Scientist: A histidine sits on a helix in the site, among arginines and a few hydrophobic side chains. The target is a hemerythrin-like domain-containing protein from Myxococcia: MKRDPNLQDLSRDHHHALVLARRAEKTAETGSDEEITSMWESIARTFDSDLGPHFEVEEQQLLPPLEAAGEHELVGRTRSDHERLRALRAQAGDERGRLGRFGELLREHVRFEESELFPTAEKVLDPSELVAVAKASAATPTAVQRADGRAKKGSAE

The starting design is a 67-residue minibinder: QRPYTERDFDRFMRRIRRVRRRRGHRAAYDFYLDAAFYDDFNYLFPERVFLALLDDEGMGAFLERIL

Modelled complex:
């Protein structure tokens, strides 16, 4: 069975997130203090442009109908992970430790969504509810980039 | 929930590497993405496969450039 087309844009976002998570983990492990600070600046920009809007689509369009369908534990975990990632980004101090935890949590969160949240959504949500997720995904700046630029990024102008 | 095996992982990694050798990095990524949306792959969860691609010197550099 194929990933529902209405969720595929969110799954593509997850590949950008996994690159970010891997960079965060490696920089936390072996980076200089300067590299760690630079990585946090990159995370801040990516959060504002990509992760934040991605979380908002999920929180506004995917989670409410899942809650209405009785999926309280999945919804609770998703909201908790989003809050923890926001907190790690926003807190001060322990830049190296926080960077490692951010990378690990982001990677584990993507795994949870792809292996548990999305398959459940595909089983229990009405087609119209899934279409609403796709419509919201298509309206984000990242979605426009996904549609127009996937080959463009790989071309390396 | 179907058990994931090392044989399943190794088989899929060999298929991706074959596509890369024959058609290059972009074709390998497109092949990975197309496969990543199937249920069998969801039980394996493509995270492990994708992270292995990121760790490959040539493929990883390509992916970091486009993503």
């Amino acid at each position: 069975m194929k990933r529902d087309p209405n969720l595929q844009d969110l799954s593509r976002d997850h590949h950008h997130a996994l690159v970010l998570a891997r960079r965060a983990e490696k920089t936390a492990e072996t980076g200089s203090d300067e590299e760690i600070t630079s990585m946090w600046e990159s995370i801040a920009r990516t959060f504002d442009s990509d992760l934040g809007p991605h979380f908002e689509v999920e929180e506004q369009q995917l989670l409410p109908p899942l809650e209405a369908a009785g999926e309280h534990e999945l919804v609770g975990r998703t909201r908790s992970d989003h809050e923890r990632l926001r907190a790690l980004r926003a807190q001060a101090g322990d830049e190296r430790g926080r960077l490692g935890r951010f990378g690990e949590l982001l990677r584990e969160h993507v795994r949870f969504e792809e292996s548990e949240l999305f398959p459940t959504a595909e089983k229990v949500l009405d087609p119209s509810e899934l279409v609403a997720v796709a419509k919201a995904s298509a309206a984000t700046p990242t979605a426009v980039q996904r549609a127009d630029g996937r080959a463009k990024k790989g071309s390396a102008e | 929930q179907r058990p994931y095996t090392e044989r399943d992982f190794d088989r899929f990694m060999r298929r991706i590497r074959r596509v890369r050798r024959r058609r290059g990095h972009r074709a390998a990524y497109d092949f990975y993405l197309d496969a990543a949306f199937y249920d069998d792959f969801n039980y394996l969860f493509p995270e492990r496969v994708f992270l292995a691609l990121l760790d490959d010197e040539g493929m990883g550099a390509f992916l970091e450039r486009i993503l």

How are its variants judged?

Colleague: Structures and effects alike are computed, not measured, with each effect coming from a comparison of predicted interfaces. Every variant is built on and compared with the reference, the best design so far. That histidine is the target's His15; mutations are always in the binder.

Scientist: What about leucine 33 to asparagine with glutamate 47 to glutamine? Leu33 rests on target His15, while Glu47 contacts Leu18 and Arg111 and forms a salt bridge with Arg107.

Colleague: The pair is predicted to be neutral, so the reference stays. Asn33 only grazes His15, and uncharged Gln47 keeps just Arg111. The binder shifts, and new contacts, including a hydrogen bond from its Tyr29 to His15, may offset the losses.

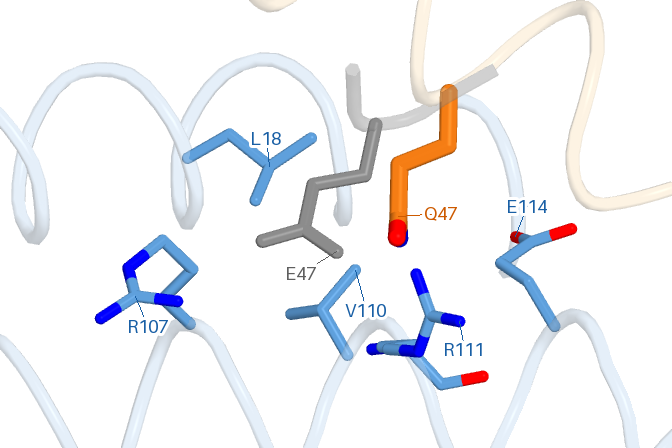
Glutamate 47 to glutamine near target Leu18, Arg107 and Arg111, with the old side chain gray, the new one orange and target residues blue. Only one of the repeated predictions is pictured each time, with dashes for its possible hydrogen bonds; the discussion ignores those that don't recur across predictions.

Scientist: And phenylalanine 37 to histidine with leucine 51 to tryptophan? Phe37 lies against target Arg3, Gln8, Ser11 and Arg12, and Leu51 against Arg22 and Arg107.

Colleague: Predicted affinity is much higher, and this becomes the reference. His37 keeps a backbone hydrogen bond to Arg3 but packs less. Trp51 adds target Leu18, and its broad ring plausibly suits the flanking arginines, though this variant cannot separate the mutations.

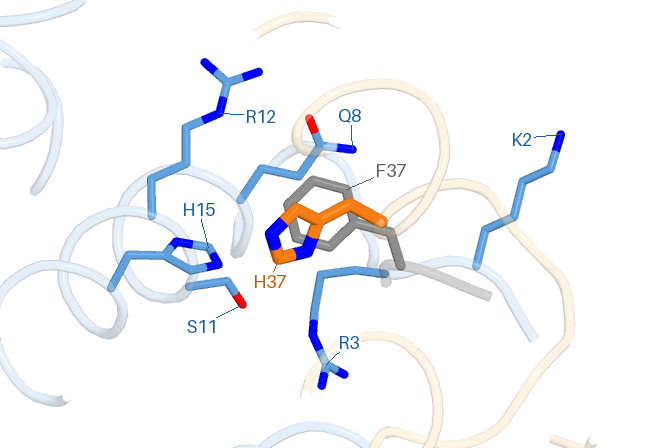
Phenylalanine 37 to histidine, with target Arg3, Gln8, Ser11 and Arg12.

Scientist: Pro46, in the binder's third helix, has no stable target contact. What does proline 46 to tyrosine do?

Colleague: The calculation favors it, and it is carried forward. Tyr46 packs against target Met1 and hydrogen-bonds to its backbone, so the added reach probably helps hold the target's N-terminus.

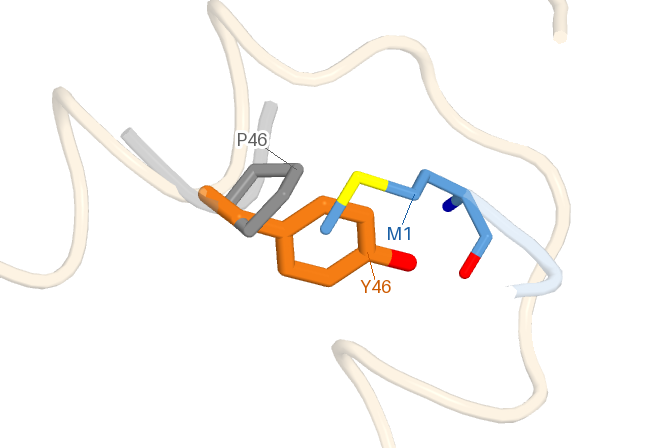
Proline 46 to tyrosine beside target Met1.

Scientist: Tyr32 both packs against target His15 and hydrogen-bonds to it. How does tyrosine 32 to arginine fare?

Colleague: It is strongly disfavored by the calculation. No reliable binding pose emerges, so there are no new contacts to interpret. Losing a ring that fits against the histidine is a plausible cause.

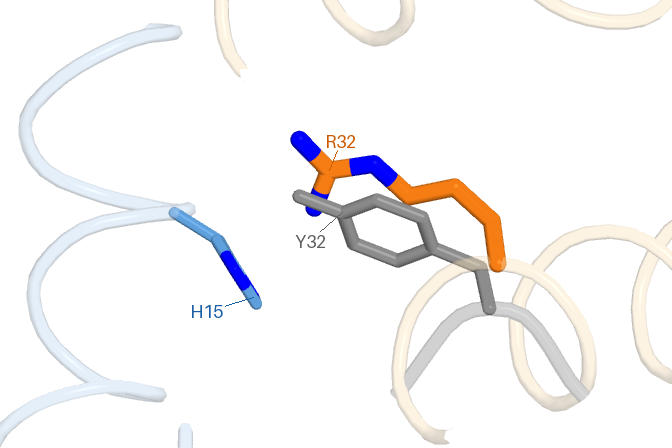
Tyrosine 32 to arginine, with target His15.

Scientist: Then tyrosine 43 to isoleucine? In the reference, Tyr43 touches target Met1, Arg111 and Glu114.

Colleague: Predicted affinity is much lower. Ile43 retains only Glu114, and the binder moves, pulling its Tyr46 off Met1 and its Trp51 off Leu18. A short, branched side chain probably cannot span this patch.

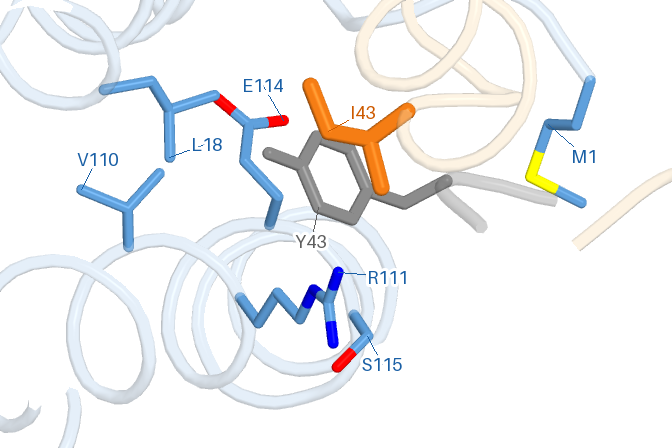
Tyrosine 43 to isoleucine among target Met1, Arg111 and Glu114.

Scientist: What of phenylalanine 41 to lysine with glutamate 47 to leucine? Phe41 makes a backbone hydrogen bond with target Met1, and Glu47 now pairs with Arg111.

Colleague: Together they are predicted to be strongly deleterious. In a shifted pose, Lys41 hardly reaches Met1, and Leu47 lies against target Glu114 with no salt bridge. Either mutation could be responsible, and the earlier variant with Gln47 cautions against blaming the lost charge alone.

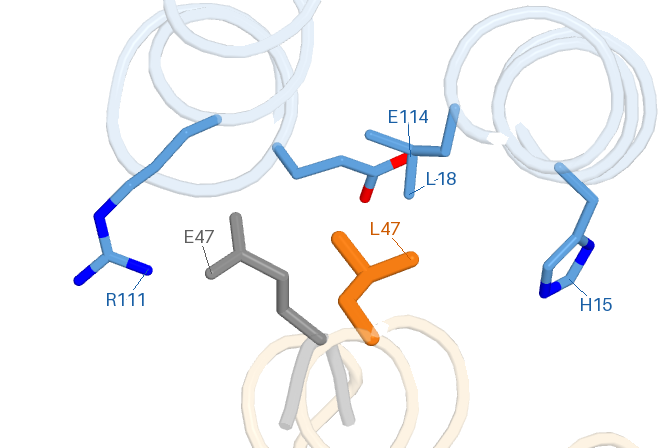
Glutamate 47 to leucine near target Arg111 and Glu114.

Scientist: Gly24 lies in a binder loop and has no lasting contact with the target. What happens with glycine 24 to tyrosine?

Colleague: The calculation disfavors it heavily and gives no dependable pose. Contacts don't explain this, but glycine allows backbone angles that other residues resist, and the turn between helices may need them.

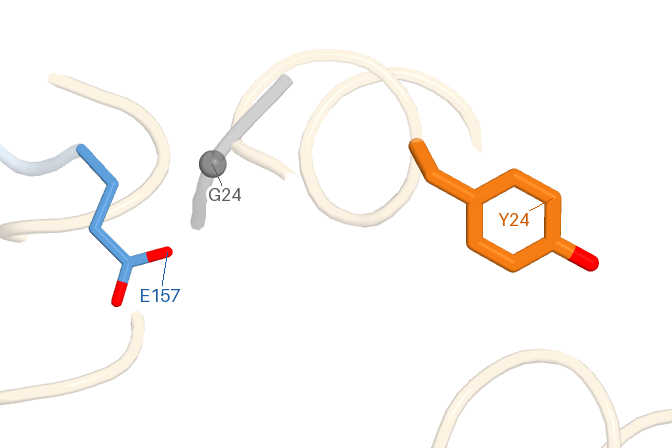
Glycine 24 to tyrosine, with the variant overlaid on the earlier pose and target Glu157 drawn.

Scientist: Leu33 now only brushes target His15. What about leucine 33 to phenylalanine?

Colleague: Predicted affinity is essentially unchanged, and the reference stands. Phe33 packs against target Arg12 and His15, while the hydrogen bond to His15 passes from the binder's Tyr32 to its Tyr29. This looks like an exchange of contacts with no net gain.

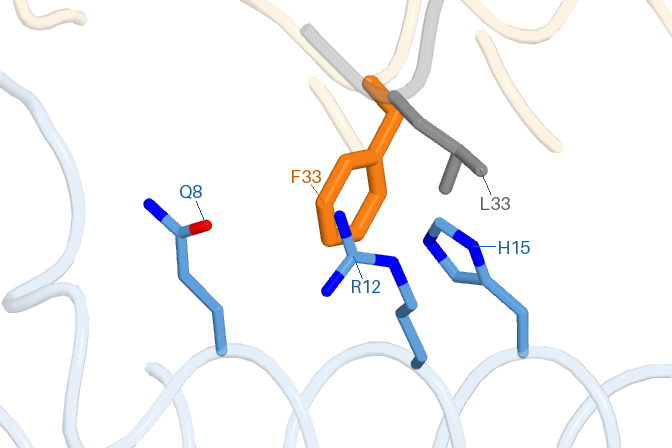
Leucine 33 to phenylalanine near target Gln8, Arg12 and His15.

Scientist: And arginine 20 to lysine with alanine 35 to glycine? Arg20 has no regular target partner, and Ala35 just skims target Met1.

Colleague: That combination is predicted to be deleterious. Neither new residue holds a target contact, the pose changes, and the binder's Asp39 loses its backbone bond to target Lys2. Glycine may loosen the second helix, but its effect is not isolated.

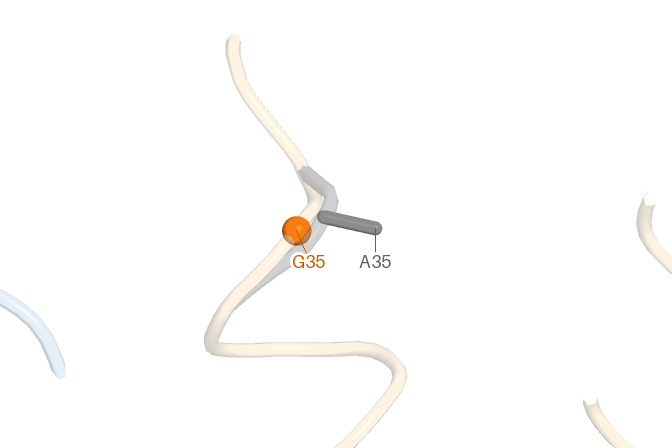
Alanine 35 to glycine, with the old binder overlaid on the new pose and no target residue near enough to draw.

Scientist: The binder's last residue, Leu67, packs against target His15 and Val19, with a backbone hydrogen bond to His16. What does leucine 67 to valine give?

Colleague: Lower predicted affinity. Val67 touches His16 and Val19 but loses His15 and the hydrogen bond. Leucine's extra length probably lets it reach His15 while keeping the backbone in place.

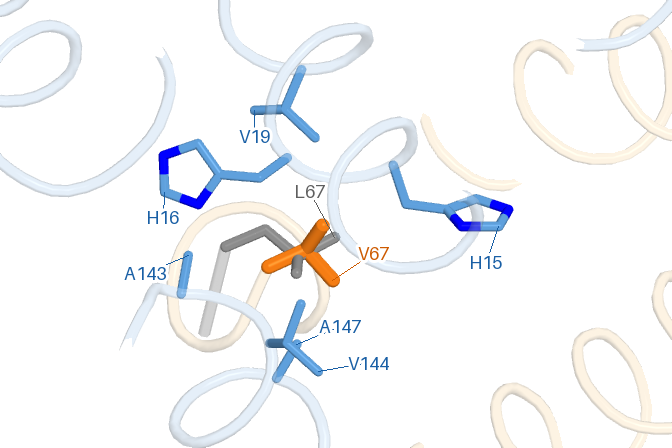
Leucine 67 to valine beside target His15, His16 and Val19.

Scientist: What about histidine 37 to phenylalanine, restoring the original residue? In the reference, His37 touches target Gln8 and Arg12 and bonds to Arg3 through the backbone.

Colleague: This is predicted to be beneficial and becomes the reference. Phe37 covers Arg3, Gln8, Ser11 and Arg12 and adds a backbone bond to Lys2, while the binder's Ala36 gains one to target Met1. The larger, nonpolar ring seems to seat this segment better. That also suggests Trp51 drove the earlier paired gain.

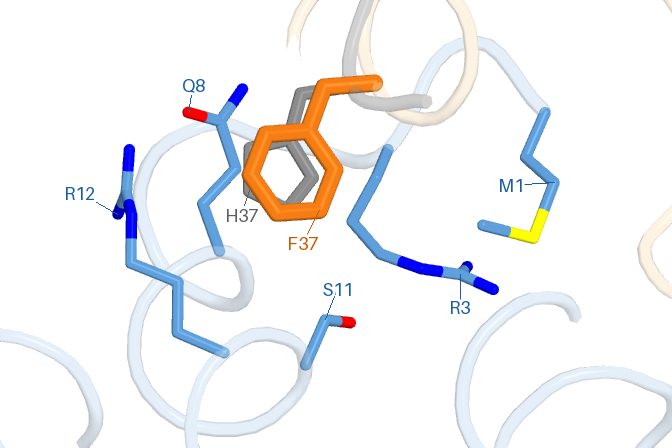
Histidine 37 to phenylalanine, with target Met1, Arg3, Gln8, Ser11 and Arg12.

Scientist: Tyr32 still packs against and hydrogen-bonds to target His15. How about tyrosine 32 to asparagine?

Colleague: Predicted affinity falls sharply. Asn32 holds no target contact, and the binder shifts, losing backbone bonds to target Met1 and Lys2. Arginine and asparagine can both form hydrogen bonds, so the aromatic ring is probably what neither replaces.

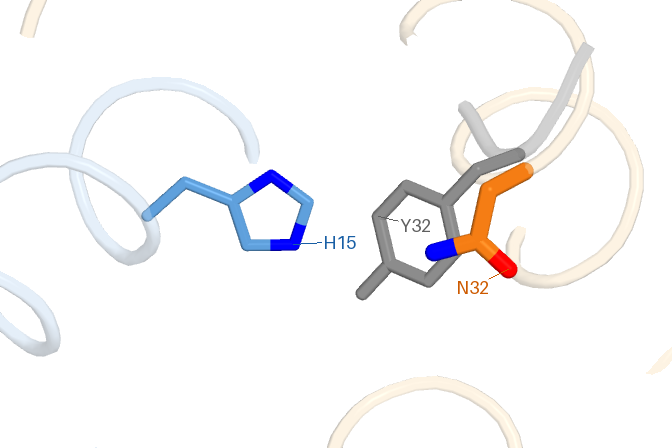
Tyrosine 32 to asparagine, with target His15.

Scientist: Asp39, in a binder loop, makes backbone hydrogen bonds with target Met1 and Lys2. What does aspartate 39 to isoleucine do?

Colleague: It is disfavored by the calculation. Ile39 scarcely meets Met1, and the binder's Ala36 and Phe37 also lose backbone bonds to the target. Aspartate often supports turns, so a branched replacement may reshape the loop and misalign its backbone.

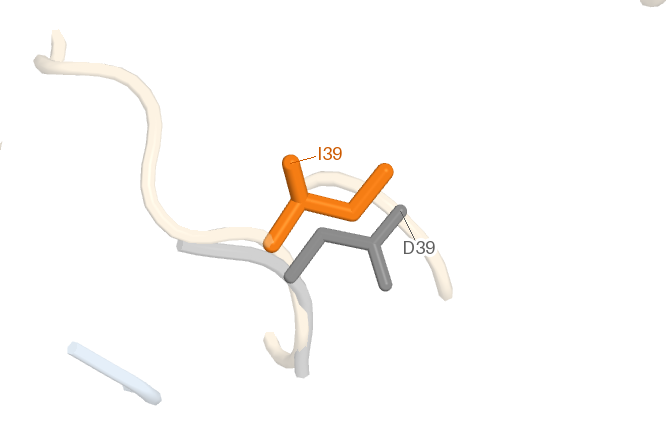
Aspartate 39 to isoleucine, with no target residue near enough to draw.

Scientist: And phenylalanine 37 to asparagine? Phe37 covers target Arg3, Gln8, Ser11 and Arg12, with backbone bonds to Lys2 and Arg3.

Colleague: The prediction is for lower affinity. Asn37 touches only Gln8, its backbone bonds are gone, and the binder's Tyr38 loses a hydrogen bond to Gln8. A small amide probably leaves too much of this surface uncovered.

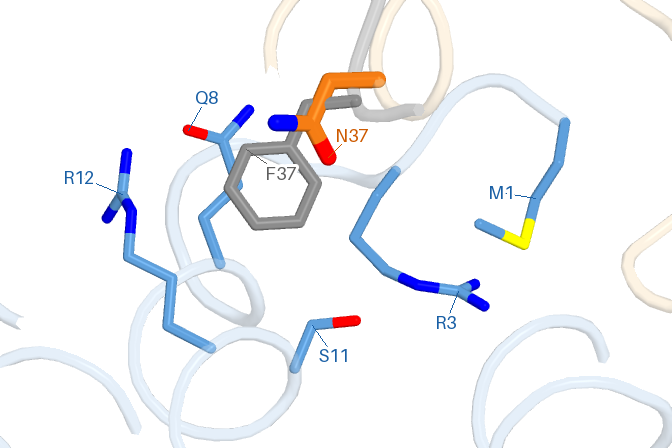
Phenylalanine 37 to asparagine, with target Arg3, Gln8, Ser11 and Arg12.

Scientist: What about phenylalanine 37 to arginine, replacing the same ring between target Arg3 and Arg12?

Colleague: That is predicted to be deleterious. Arg37 packs against and hydrogen-bonds to target Gln8, but loses the backbone bonds and brings a positive charge near Arg12. Repulsion may contribute, though histidine, asparagine and arginine all lack a nonpolar ring, which is the likelier common cause.

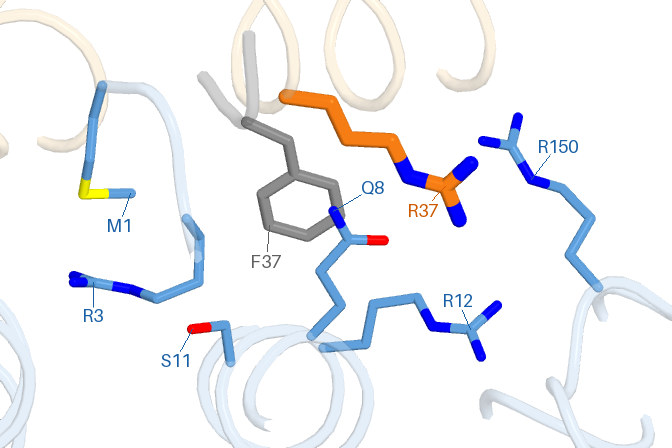
Phenylalanine 37 to arginine near target Arg3, Gln8 and Arg12.

Scientist: And tyrosine 43 to methionine, where Tyr43 spans target Met1, Arg111 and Glu114?

Colleague: The calculation strongly disfavors it. Met43 keeps Met1 and Glu114 and adds Ser115, but like isoleucine it loses Arg111. Reach alone seems insufficient; the flat ring against that arginine may be what matters.

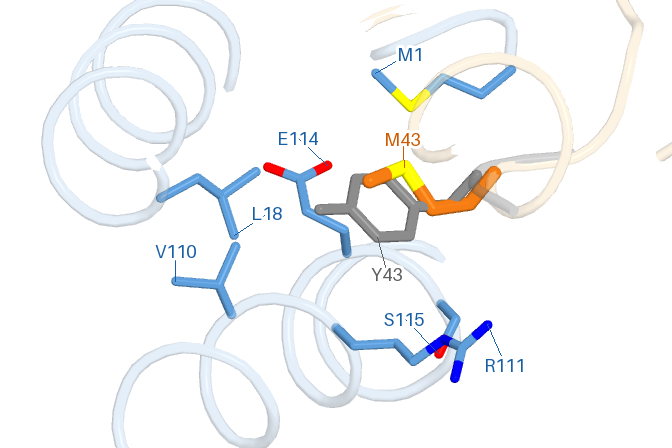
Tyrosine 43 to methionine among target Met1, Arg111, Glu114 and Ser115.

Scientist: Which design comes out best overall?

Colleague: The one carrying proline 46 to tyrosine and leucine 51 to tryptophan, with Phe37 restored. Its interface is confidently modelled, and its predicted affinity is much higher than at the start: QRPYTERDFDRFMRRIRRVRRRRGHRAAYDFYLDAAFYDDFNYLFYERVFWALLDDEGMGAFLERIL

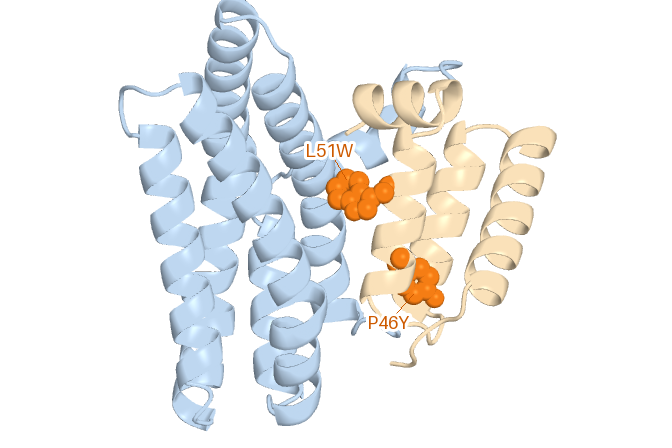
The final complex, with the target pale blue, the binder pale orange and side chains that differ from the start as orange spheres.

Scientist: So what does this target want from a binder?

Colleague: The predictions favor aromatic rings across the interface: Tyr32 against target His15, Phe37 between Arg3 and Arg12, Tyr43 against Arg111 and Glu114, Tyr46 on Met1 and, by inference, Trp51 among Leu18, Arg22 and Arg107. They also favor leucine at binder position 67 and an Asp39 loop whose backbone pairs with the target's N-terminus.

The binder's Phe50 and Leu54 cover target Val19, and its Glu47, Asp55 and Glu64 pair with target Arg111, Arg22 and Arg23, though none is tested alone. Position 33 appears tolerant. The calculations argue against trading the rings at 32, 37 or 43 for polar or aliphatic side chains, shortening Leu67, or putting bulky hydrophobic residues at loop positions 24 and 39.